The target is a BglG family transcription antiterminator from Bacilli.

Target sequence: MGTAQLLLLKLKNQFPNELNILGTTEYYELKKQPLYDIDFVISTIPIPEKLPVPVIQISTLLGNQDVSKIEKLVHHDFEIIENYMRKSFTYLKRDFSSKEEVIYFLGDRLMEDGIVNSNFIHSVLERENYSPTSFGNLVAIPHPMDPQVNDTFWSIVTLKQPIQWDDKPVQFICLLNVSKQNQMEESKPMYDVLMKLLDNRRIIHRLLQCETYEELKKVLRSL

Starting nanobody, numbered sequentially along the chain: QVQLQESGGGLVQPGGSLRLSCSASGSISSFDSMGWYRQALGKQRELVANIWSNGKEYYIDSVKGRFTISRDNAKNMVYLQMNSLKPEDTAVYFCNALKFLQKLNILHESYWGQGTQVTVSS

A model of the two together, with the target as the first chain:
């Protein structure tokens, strides 16, 4: 009956779906542990060394402030995703038969709102002609050859059934509307989150079941 | 850092020809695309033609059959041969290079020249 075992149980109860707790270790053993595949370390004592992963210091009581610290870290990816999502550019359970139909639909919606001109659609289609943006796991990430918008955001489509996007099936589409400003700094966090989504088959299948924007956001919080 | 410099613009009569050149200060073989955009007075910049690293070429409909893009990787040059010029082709022409920064070709970096004026006067 150790303090570490009680804290471990509290963490599992508080974050049953957000944390995959791989184990516990003593402080002096910490630098001997492989931190490959570890997202962060939770500690009840100060750790003066710089580790290759974030360290969260909490109390053994797991108070409200401690819970808040952990929530910010486990939902970091969703905070990034939420910054790019737009309800008005999210289209669920649609019935399209080709990548061209999807690209024209999304481009036309952006043109109707005055965000882009007809050059945007042609740029996305020509980018597709170079190399398809179907990346596996039912996902396509179409984008123009050059940035054409003022603020970065995503246009999202889910399909009722998959379509062939060249040589791969696609059912989840994320059109990248990348800003003409700060493209490089902005793109790295976005890219990292998109890669995690592409590698998560379970999340994609859950996203495809969503009928509302709020359902979509709820699934993405579990990423 | 690669710099792009256009040349070959000028004044030409309808039906005439011009050849635009784009010189790069470094190797163009590292780019995924080289191309030409144009901007007419009071209009937005538009893609005219590009050539991908795999050799595929693209042209907007209004210039197909009249314009030919080519590149010479050894000389770090990209060319736009413009034949049967029309007054509607009057614009500043910009050389562009595009490089994808990530394996999935999602993130890209764009380089632009200063532009060269092409005027087709009746």
């Amino acid at each position: 009956m150790g303090t570490a075992q009680l804290l471990l149980l509290k963490l599992k109860n508080q974050f049953p779906n957000e944390l995959n707790i791989l184990g516990t270790t003593e402080y002096y053993e910490l630098k001997k542990q492989p931190l490959y595949d570890i997202d962060f370390v939770i500690s009840t004592i100060p750790i003066p060394e710089k580790l290759p992963v974030p360290v969260i210091q909490i109390s053994t009581l797991l108070g409200n402030q401690d819970v808040s610290k952990i929530e910010k870290l486990v939902h970091h990816d969703f905070e990034i995703i939420e910054n790019y999502m737009r309800k008005s550019f999210t289209y669920l359970k649609r019935d399209f038969s080709s990548k061209e139909e999807v690209i024209y639909f999304l481009g036309d919606r952006l043109m109707e709102d005055g965000i882009v001109n007809s050059n945007f659609i042609h740029s996305v289609l020509e980018r597709e002609n170079y190399s398809p943006t179907s990346f596996g796991n039912l996902v396509a990430i179409p984008h123009p050859m050059d940035p054409q918008v003022n603020d970065t955001f995503w246009s999202i489509v889910t399909l009722k059934q998959p379509i062939q996007w060249d040589d791969k099936p696609v059912q989840f589409i994320c059109l990248l509307n990348v800003s003409k400003q700060n493209q490089m700094e902005e793109s790295k966090p976005m890219y990292d989150v998109l890669m995690k989504l592409l590698d998560n088959r379970r999340i994609i299948h859950r996203l495809l079941q969503c009928e509302t924007y709020e359902e979509l956001k709820k699934v993405l919080r579990s990423l | 850092q690669v710099q792009l410099q256009e040349s070959g613009g000028g004044l030409v009569q309808p039906g005439g020809s011009l050849r635009l050149s784009c010189s790069a200060s470094g190797s163009i073989s590292s780019f995924d695309s080289m191309g030409w955009y144009r901007q007419a007075l009071g209009k937005q910049r538009e893609l005219v033609a590009n050539i991908w690293s795999n050799g595929k070429e693209y042209y907007i409909d209004s210039v197909k059959g009249r314009f030919t893009i080519s590149r010479d990787n050894a000389k770090n040059m990209v060319y736009l041969q413009m034949n049967s010029l029309k007054p509607e082709d009057t614009a500043v022409y910009f050389c562009n290079a595009l490089k994808f920064l990530q394996k999935l070709n999602i993130l890209h970096e764009s380089y632009w020249g200063q532009g060269t004026q092409v005027t087709v006067s009746s």

All structures and outcomes here were computed, and none was measured in an experiment.

## Step 1: Asn105Ala/Leu107Phe

In the binder's CDR3, the backbone of Asn105 hydrogen-bonded to target Arg127 and His143, while Leu107 grazed target Ser187. Mutating the pair gave a predicted loss against the starting design. The variant could not be placed reliably, so contacts offered no explanation.

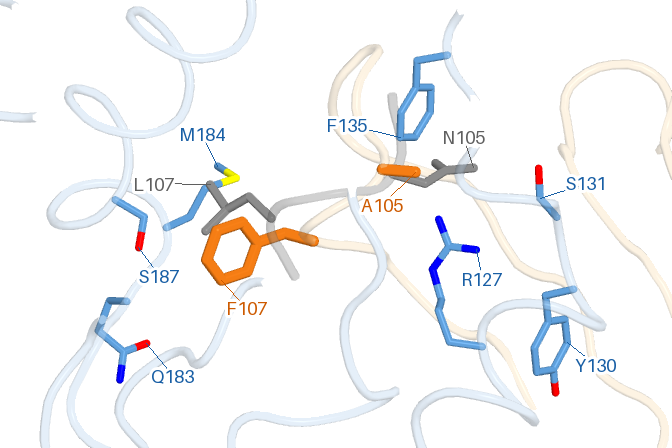
Asn105Ala/Leu107Phe near target Arg127, Tyr130, Met184 and Ser187, with old side chains gray, new ones orange and target residues blue. Throughout, dashed lines are the polar contacts of just the one model drawn; the text goes by what most predictions agree on, which may be fewer bonds.

## Step 2: Phe100Asp/Ile106Leu

Also in CDR3, Phe100 lay against target Arg127 and Tyr130, and Ile106 nestled among target Phe135, His143, Leu176 and Tyr191. The result was a predicted loss. No dependable binding mode emerged, though trading an aromatic ring for a charge, or reshaping a closely packed side chain, may have spoiled the fit.

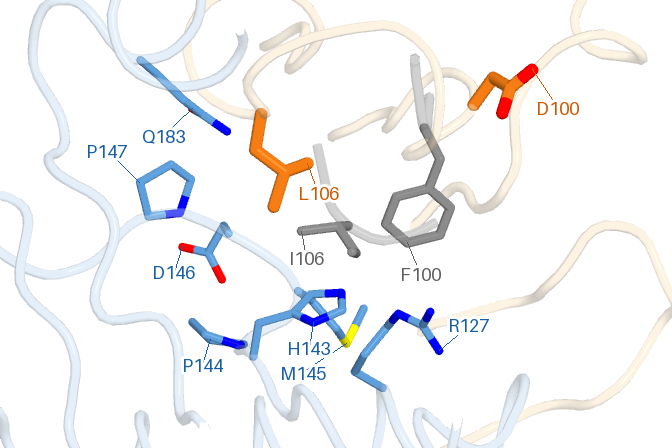
Phe100Asp/Ile106Leu laid onto the earlier design's pose, near target Arg127, His143 and Met145.

## Step 3: Leu98Phe/Asn105Ser

Leu98 in CDR3 rested on target Met145, and binder Asn105 made its two backbone hydrogen bonds. A predicted loss left the starting design as the running best. With the variant's placement uncertain, neither mutation could be singled out.

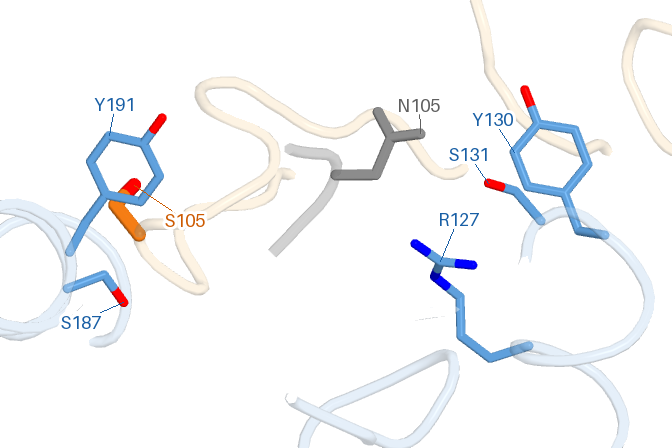
Asn105Ser superimposed on the earlier design's pose, near target Arg127, Tyr130 and Ser131.

## Step 4: Tyr58Phe/Gln102Asp

Tyr58 in CDR2 sat against target Glu126, while Gln102 in CDR3 had no consistent partner. This step brought a predicted gain and became the running best.

Phe58 kept the contact without the hydroxyl, and Asp102 both touched and hydrogen-bonded to target Tyr191. Binder Glu46 also reached target Asn119, while binder Asp32 lost its grip on target Tyr130. A carboxylate is a good acceptor for a tyrosine hydroxyl, which may explain the gain, but the mutations were not tested separately.

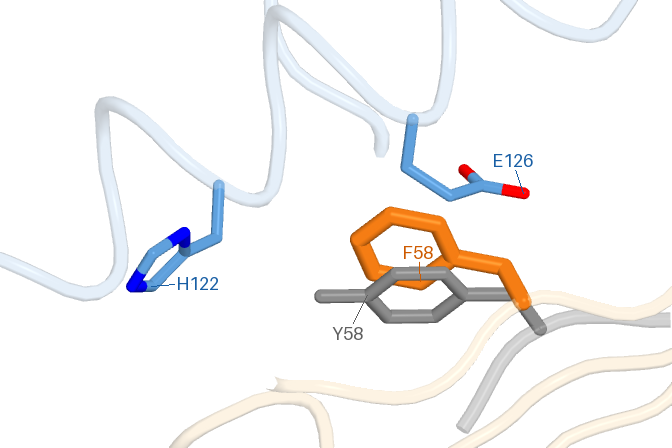
Tyr58Phe beside target His122 and Glu126.

## Step 5: Leu98Gln/Leu107Ser

These CDR3 leucines covered hydrophobic target side chains: Met145 for Leu98, and now Met184 and Tyr191 for Leu107. Making both polar caused a large predicted loss.

Gln98 hydrogen-bonded to the target's Met145 backbone, Ser107 retained only target Tyr191, and binder Asp102 lost its bond to that tyrosine. The new hydrogen bond probably did not repay these losses.

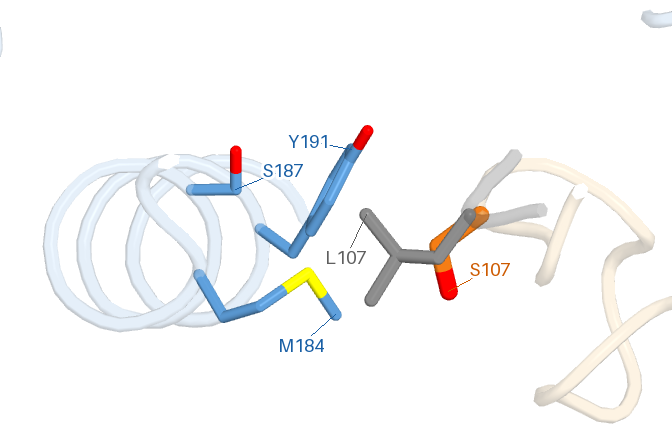
Leu107Ser near target Met184, Ser187 and Tyr191.

## Step 6: Asp32Phe/Leu107Phe

Asp32 in CDR1 only brushed target Tyr130, whereas binder Leu107 leaned on target Met184 and Tyr191. The predicted loss was large. No reliable complex was obtained, so crowding by the bulkier rings is only a guess.

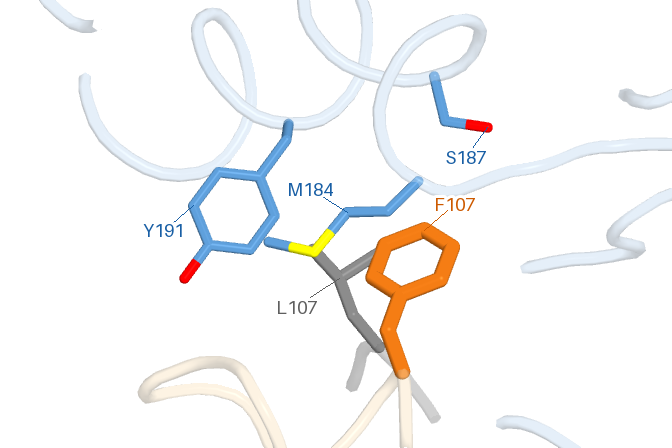
Leu107Phe near target Met184, Ser187 and Tyr191.

## Step 7: Phe100Ile/Asn105Leu

Binder Phe100 spanned target Arg127 and Tyr130, and binder Asn105 held target Arg127 and His143 through its backbone. A large predicted loss followed.

Leu105 preserved both bonds and added packing against target Arg127, but Ile100 reached only target Tyr130. Binder Leu98 and Ile106 came away from target Met145 and Phe135, respectively, and binder Asp102 lost its hydrogen bond. This suggests that the whole loop sat less snugly.

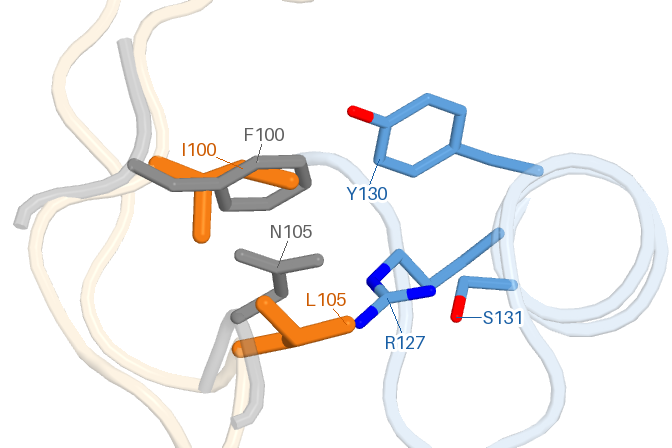
Phe100Ile/Asn105Leu beside target Arg127, Tyr130 and Ser131.

## Step 8: Trp52Phe/Leu98Lys

Trp52 in CDR2 touched target Glu126, Tyr130 and Met145 and hydrogen-bonded to the glutamate. Binder Leu98 shared the methionine. The pair produced a predicted gain and was carried forward.

Phe52 gave up the hydrogen bond but kept all three packing partners. Lys98 still lay on target Met145 and formed a salt bridge with target Asp146, to which binder Tyr37 also hydrogen-bonded. Binder Asn54 and Glu57 gained hydrogen bonds, though binder Asp102 lost its own. Lysine's long carbon chain and charged tip plausibly suit a methionine next to an aspartate, but the smaller ring at 52 may also have helped.

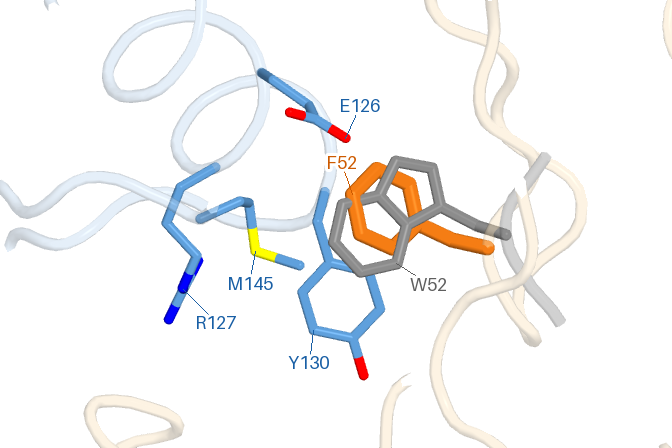
Trp52Phe among target Glu126, Arg127, Tyr130 and Met145.

## Step 9: Asn105Ala/His108Lys

In CDR3, Asn105 still made backbone bonds to target Arg127 and His143, and His108 hydrogen-bonded to the target's Met145 backbone. A predicted gain made this variant the running best.

Ala105 kept the bond to target His143 and settled against target Arg127. Lys108 lay along target Met145 and bonded to the backbone of target Pro144, despite the nearby positive charge of Arg127. Binder Leu104 gained a backbone bond to target His143 while leaving target Met195 and Leu198. The loop may have seated better along target residues 143 to 145, through either mutation or both.

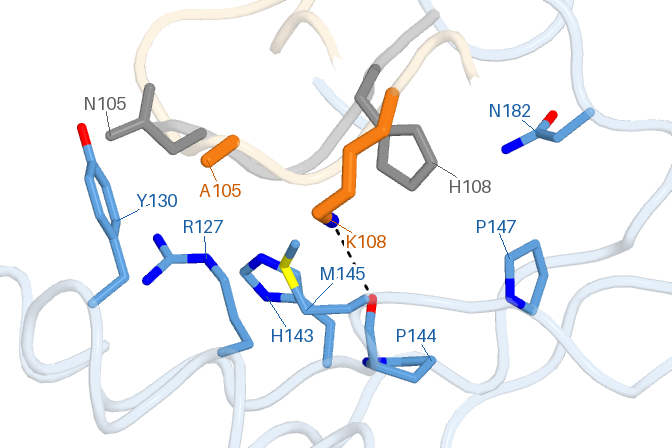
Asn105Ala/His108Lys near target Arg127, His143, Pro144 and Met145.

## Step 10: Glu57Thr/Ala105Ser

Glu57 in CDR2 skimmed target Asn129, while binder Ala105 touched target Arg127 and bonded to His143. The outcome was a predicted loss.

The backbones of Thr57 and Ser105 gained bonds to target Asn129 and Arg127, respectively. However, the alanine's packing disappeared, as did binder Leu104's bond to target His143 and binder Ile106's contact with target Leu176. The added bonds apparently did not offset the altered CDR3 fit.

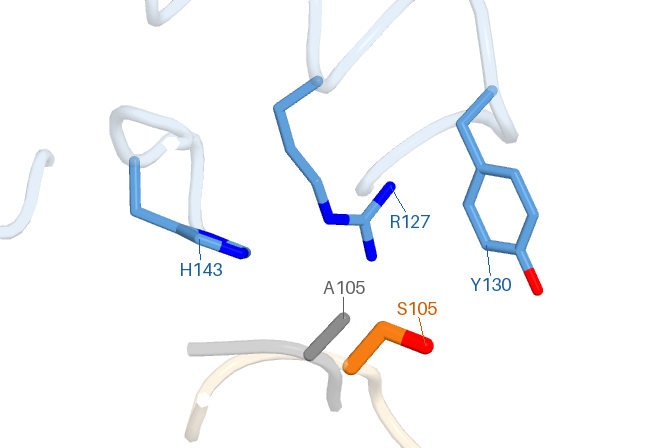
Ala105Ser beside target Arg127, Tyr130 and His143.

## Step 11: Ser53Asp/Glu109Asp

Neither Ser53 in CDR2 nor Glu109 in CDR3 touched the target consistently. Changing them led to a large predicted loss.

Asp53 hydrogen-bonded to target Tyr130, and Asp109 stayed unengaged. Meanwhile, target Asp146 lost its links to binder Tyr37 and Lys98. That indirect change was a likely cause, although the contacts did not show how it arose.

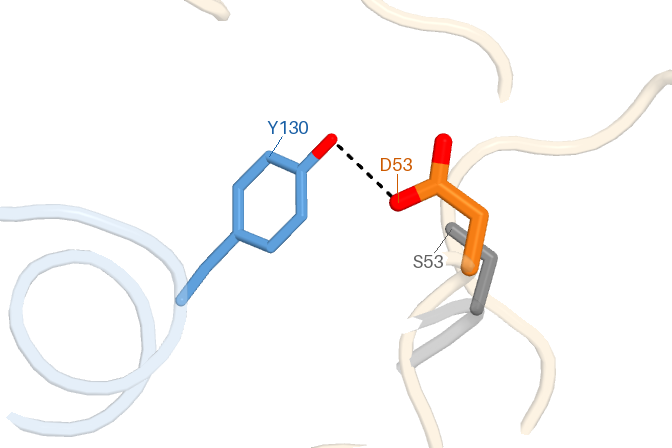
Ser53Asp next to target Tyr130.

## Step 12: Glu57Thr/Lys108Pro

Binder Glu57 made slight contact with target Asn129, and binder Lys108 engaged target Pro144 and Met145. This combination registered a large predicted loss.

Thr57 again bonded to target Asn129. Pro108, which cannot donate a hydrogen bond, rested on target Asp146 and Pro147 instead, and binder Tyr37 and Ala105 lost packing. Since step 10 shared Glu57Thr and lost less, the proline appears costlier than serine at 105.

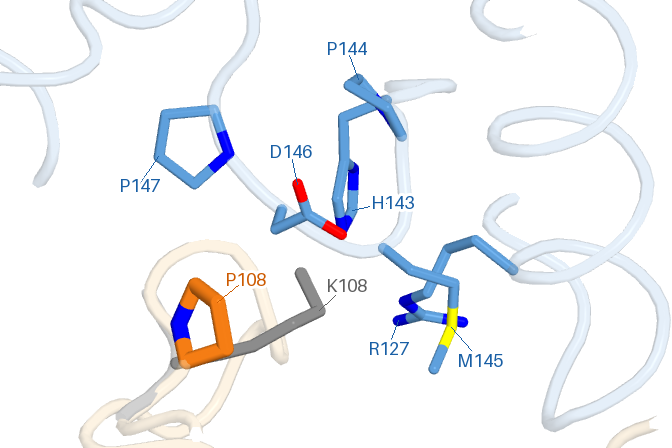
Lys108Pro near target Pro144, Met145, Asp146 and Pro147.

## Step 13: Leu104Ala/Ala105Tyr

Leu104 in CDR3 pressed against target Phe135 and Tyr191, with backbone bonds to target Arg127 and His143, both also partners of binder Ala105. The mutations yielded a predicted loss.

Ala104 retained only the bond to target Arg127, while Tyr105 added contact with target Tyr130. The extra ring probably could not replace the leucine's hydrophobic packing.

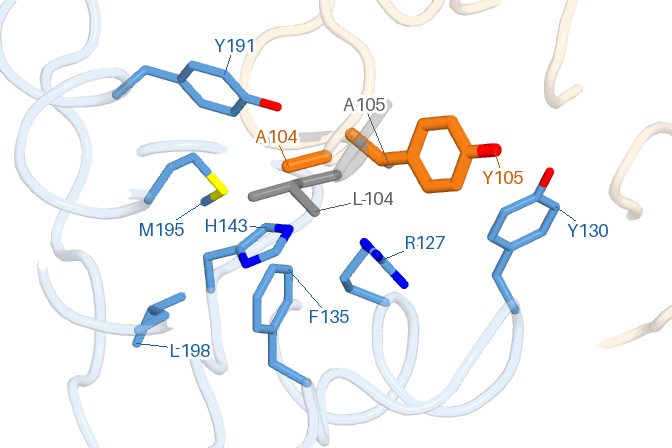
Leu104Ala/Ala105Tyr among target Arg127, Tyr130, Phe135, His143 and Tyr191.

## Step 14: Phe52Trp/Phe58Glu

In CDR2, Phe52 covered target Glu126, Tyr130 and Met145, and Phe58 covered target Leu125, Glu126 and Asn129. Replacing them incurred a large predicted loss.

Glu58 put a negative charge beside target Glu126, which lost contact with binder Leu47, Asn50 and residue 52. Repulsion and reduced aromatic packing are plausible reasons, though the restored tryptophan may have contributed.

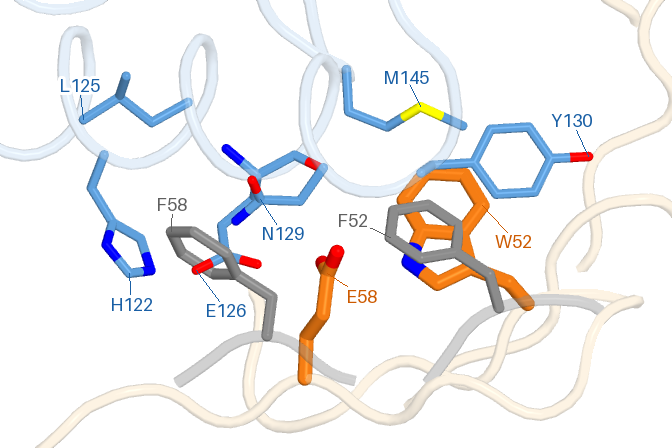
Phe52Trp/Phe58Glu near target Leu125, Glu126, Asn129, Tyr130 and Met145.

## Step 15: Phe58Leu/Lys108Tyr

Binder Phe58 lay on the target helix around Glu126, and binder Lys108 held the target loop at Pro144 and Met145. The variant showed a large predicted loss.

The binder shifted, leaving Leu58 on target Glu126 and Met145, and Tyr108 with only glancing contacts. Binder Gln44 and Asn50 lost their bonds to target Asn117 and Glu126. Altering two separate anchors together may have unseated the nanobody.

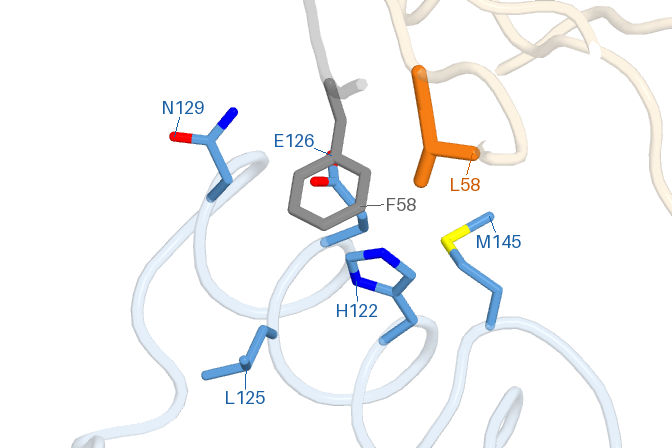
Phe58Leu near target Leu125, Glu126, Asn129 and Met145.

## Step 16: Leu101Thr/Leu104Lys

In CDR3, Leu101 just reached target Met184, while Leu104 sat against target Phe135 and Tyr191. A large predicted loss left the running best unchanged.

Thr101 rested on target Met184. Lys104 touched target Phe135 and Ile141 but lost Tyr191 and the His143 bond, and binder Asp102 and Ala105 lost packing. Placing a charge on this hydrophobic patch was probably costly.

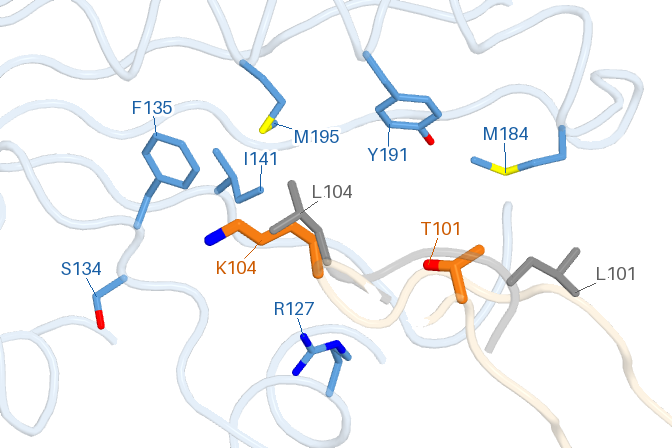
Leu101Thr/Leu104Lys near target Phe135, Ile141, Met184 and Tyr191.

## The resulting design

The overall best came from step 9. It carried Trp52Phe/Tyr58Phe/Leu98Lys/Gln102Asp/Asn105Ala/His108Lys and showed a large predicted gain over the start, with a confidently modelled interface.

Final sequence: QVQLQESGGGLVQPGGSLRLSCSASGSISSFDSMGWYRQALGKQRELVANIFSNGKEFYIDSVKGRFTISRDNAKNMVYLQMNSLKPEDTAVYFCNAKKFLDKLAILKESYWGQGTQVTVSS

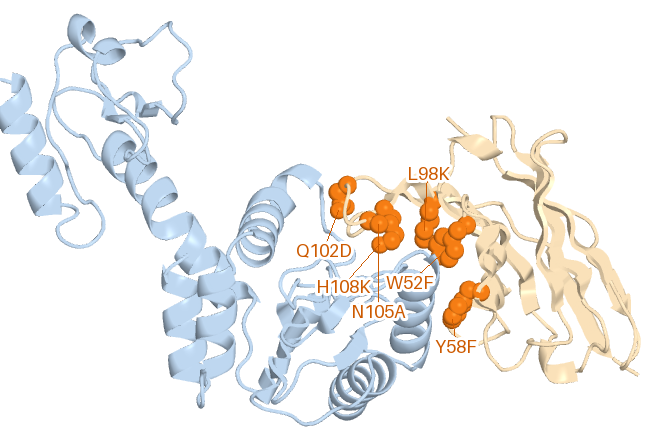
The whole final complex, with the target pale blue, the binder pale orange and side chains that differ from the start as orange spheres.

## What the target wants

Every step paired two mutations, so preferences at single positions remain inferences. Against the target helix from Leu125 to Tyr130, the predictions favor phenylalanines at binder positions 52, 58 and 100, supported by a hydrogen bond from binder Asn50 to target Glu126. Along the target loop from His143 to Asp146, they favor lysines at binder 98 and 108, which can cover Met145 while making polar contacts, and binder Tyr37 as a second partner for Asp146.

Between those lysines, the predictions favor aliphatic side chains: Leu104 on target Phe135 and Tyr191, Ile106 on target His143 and Leu176, and Leu107 on target Met184. They also favor aspartate at binder 102 beside target Tyr191 and a small alanine at 105, with the backbone of binder 104 and 105 bonding to target His143.

The predictions argue against an acid near target Glu126, a charged or shortened side chain at binder 104, serine or phenylalanine at 107, and proline or tyrosine at 108. They also disfavor changes that release target Asp146, even when made at positions that hardly touch the target.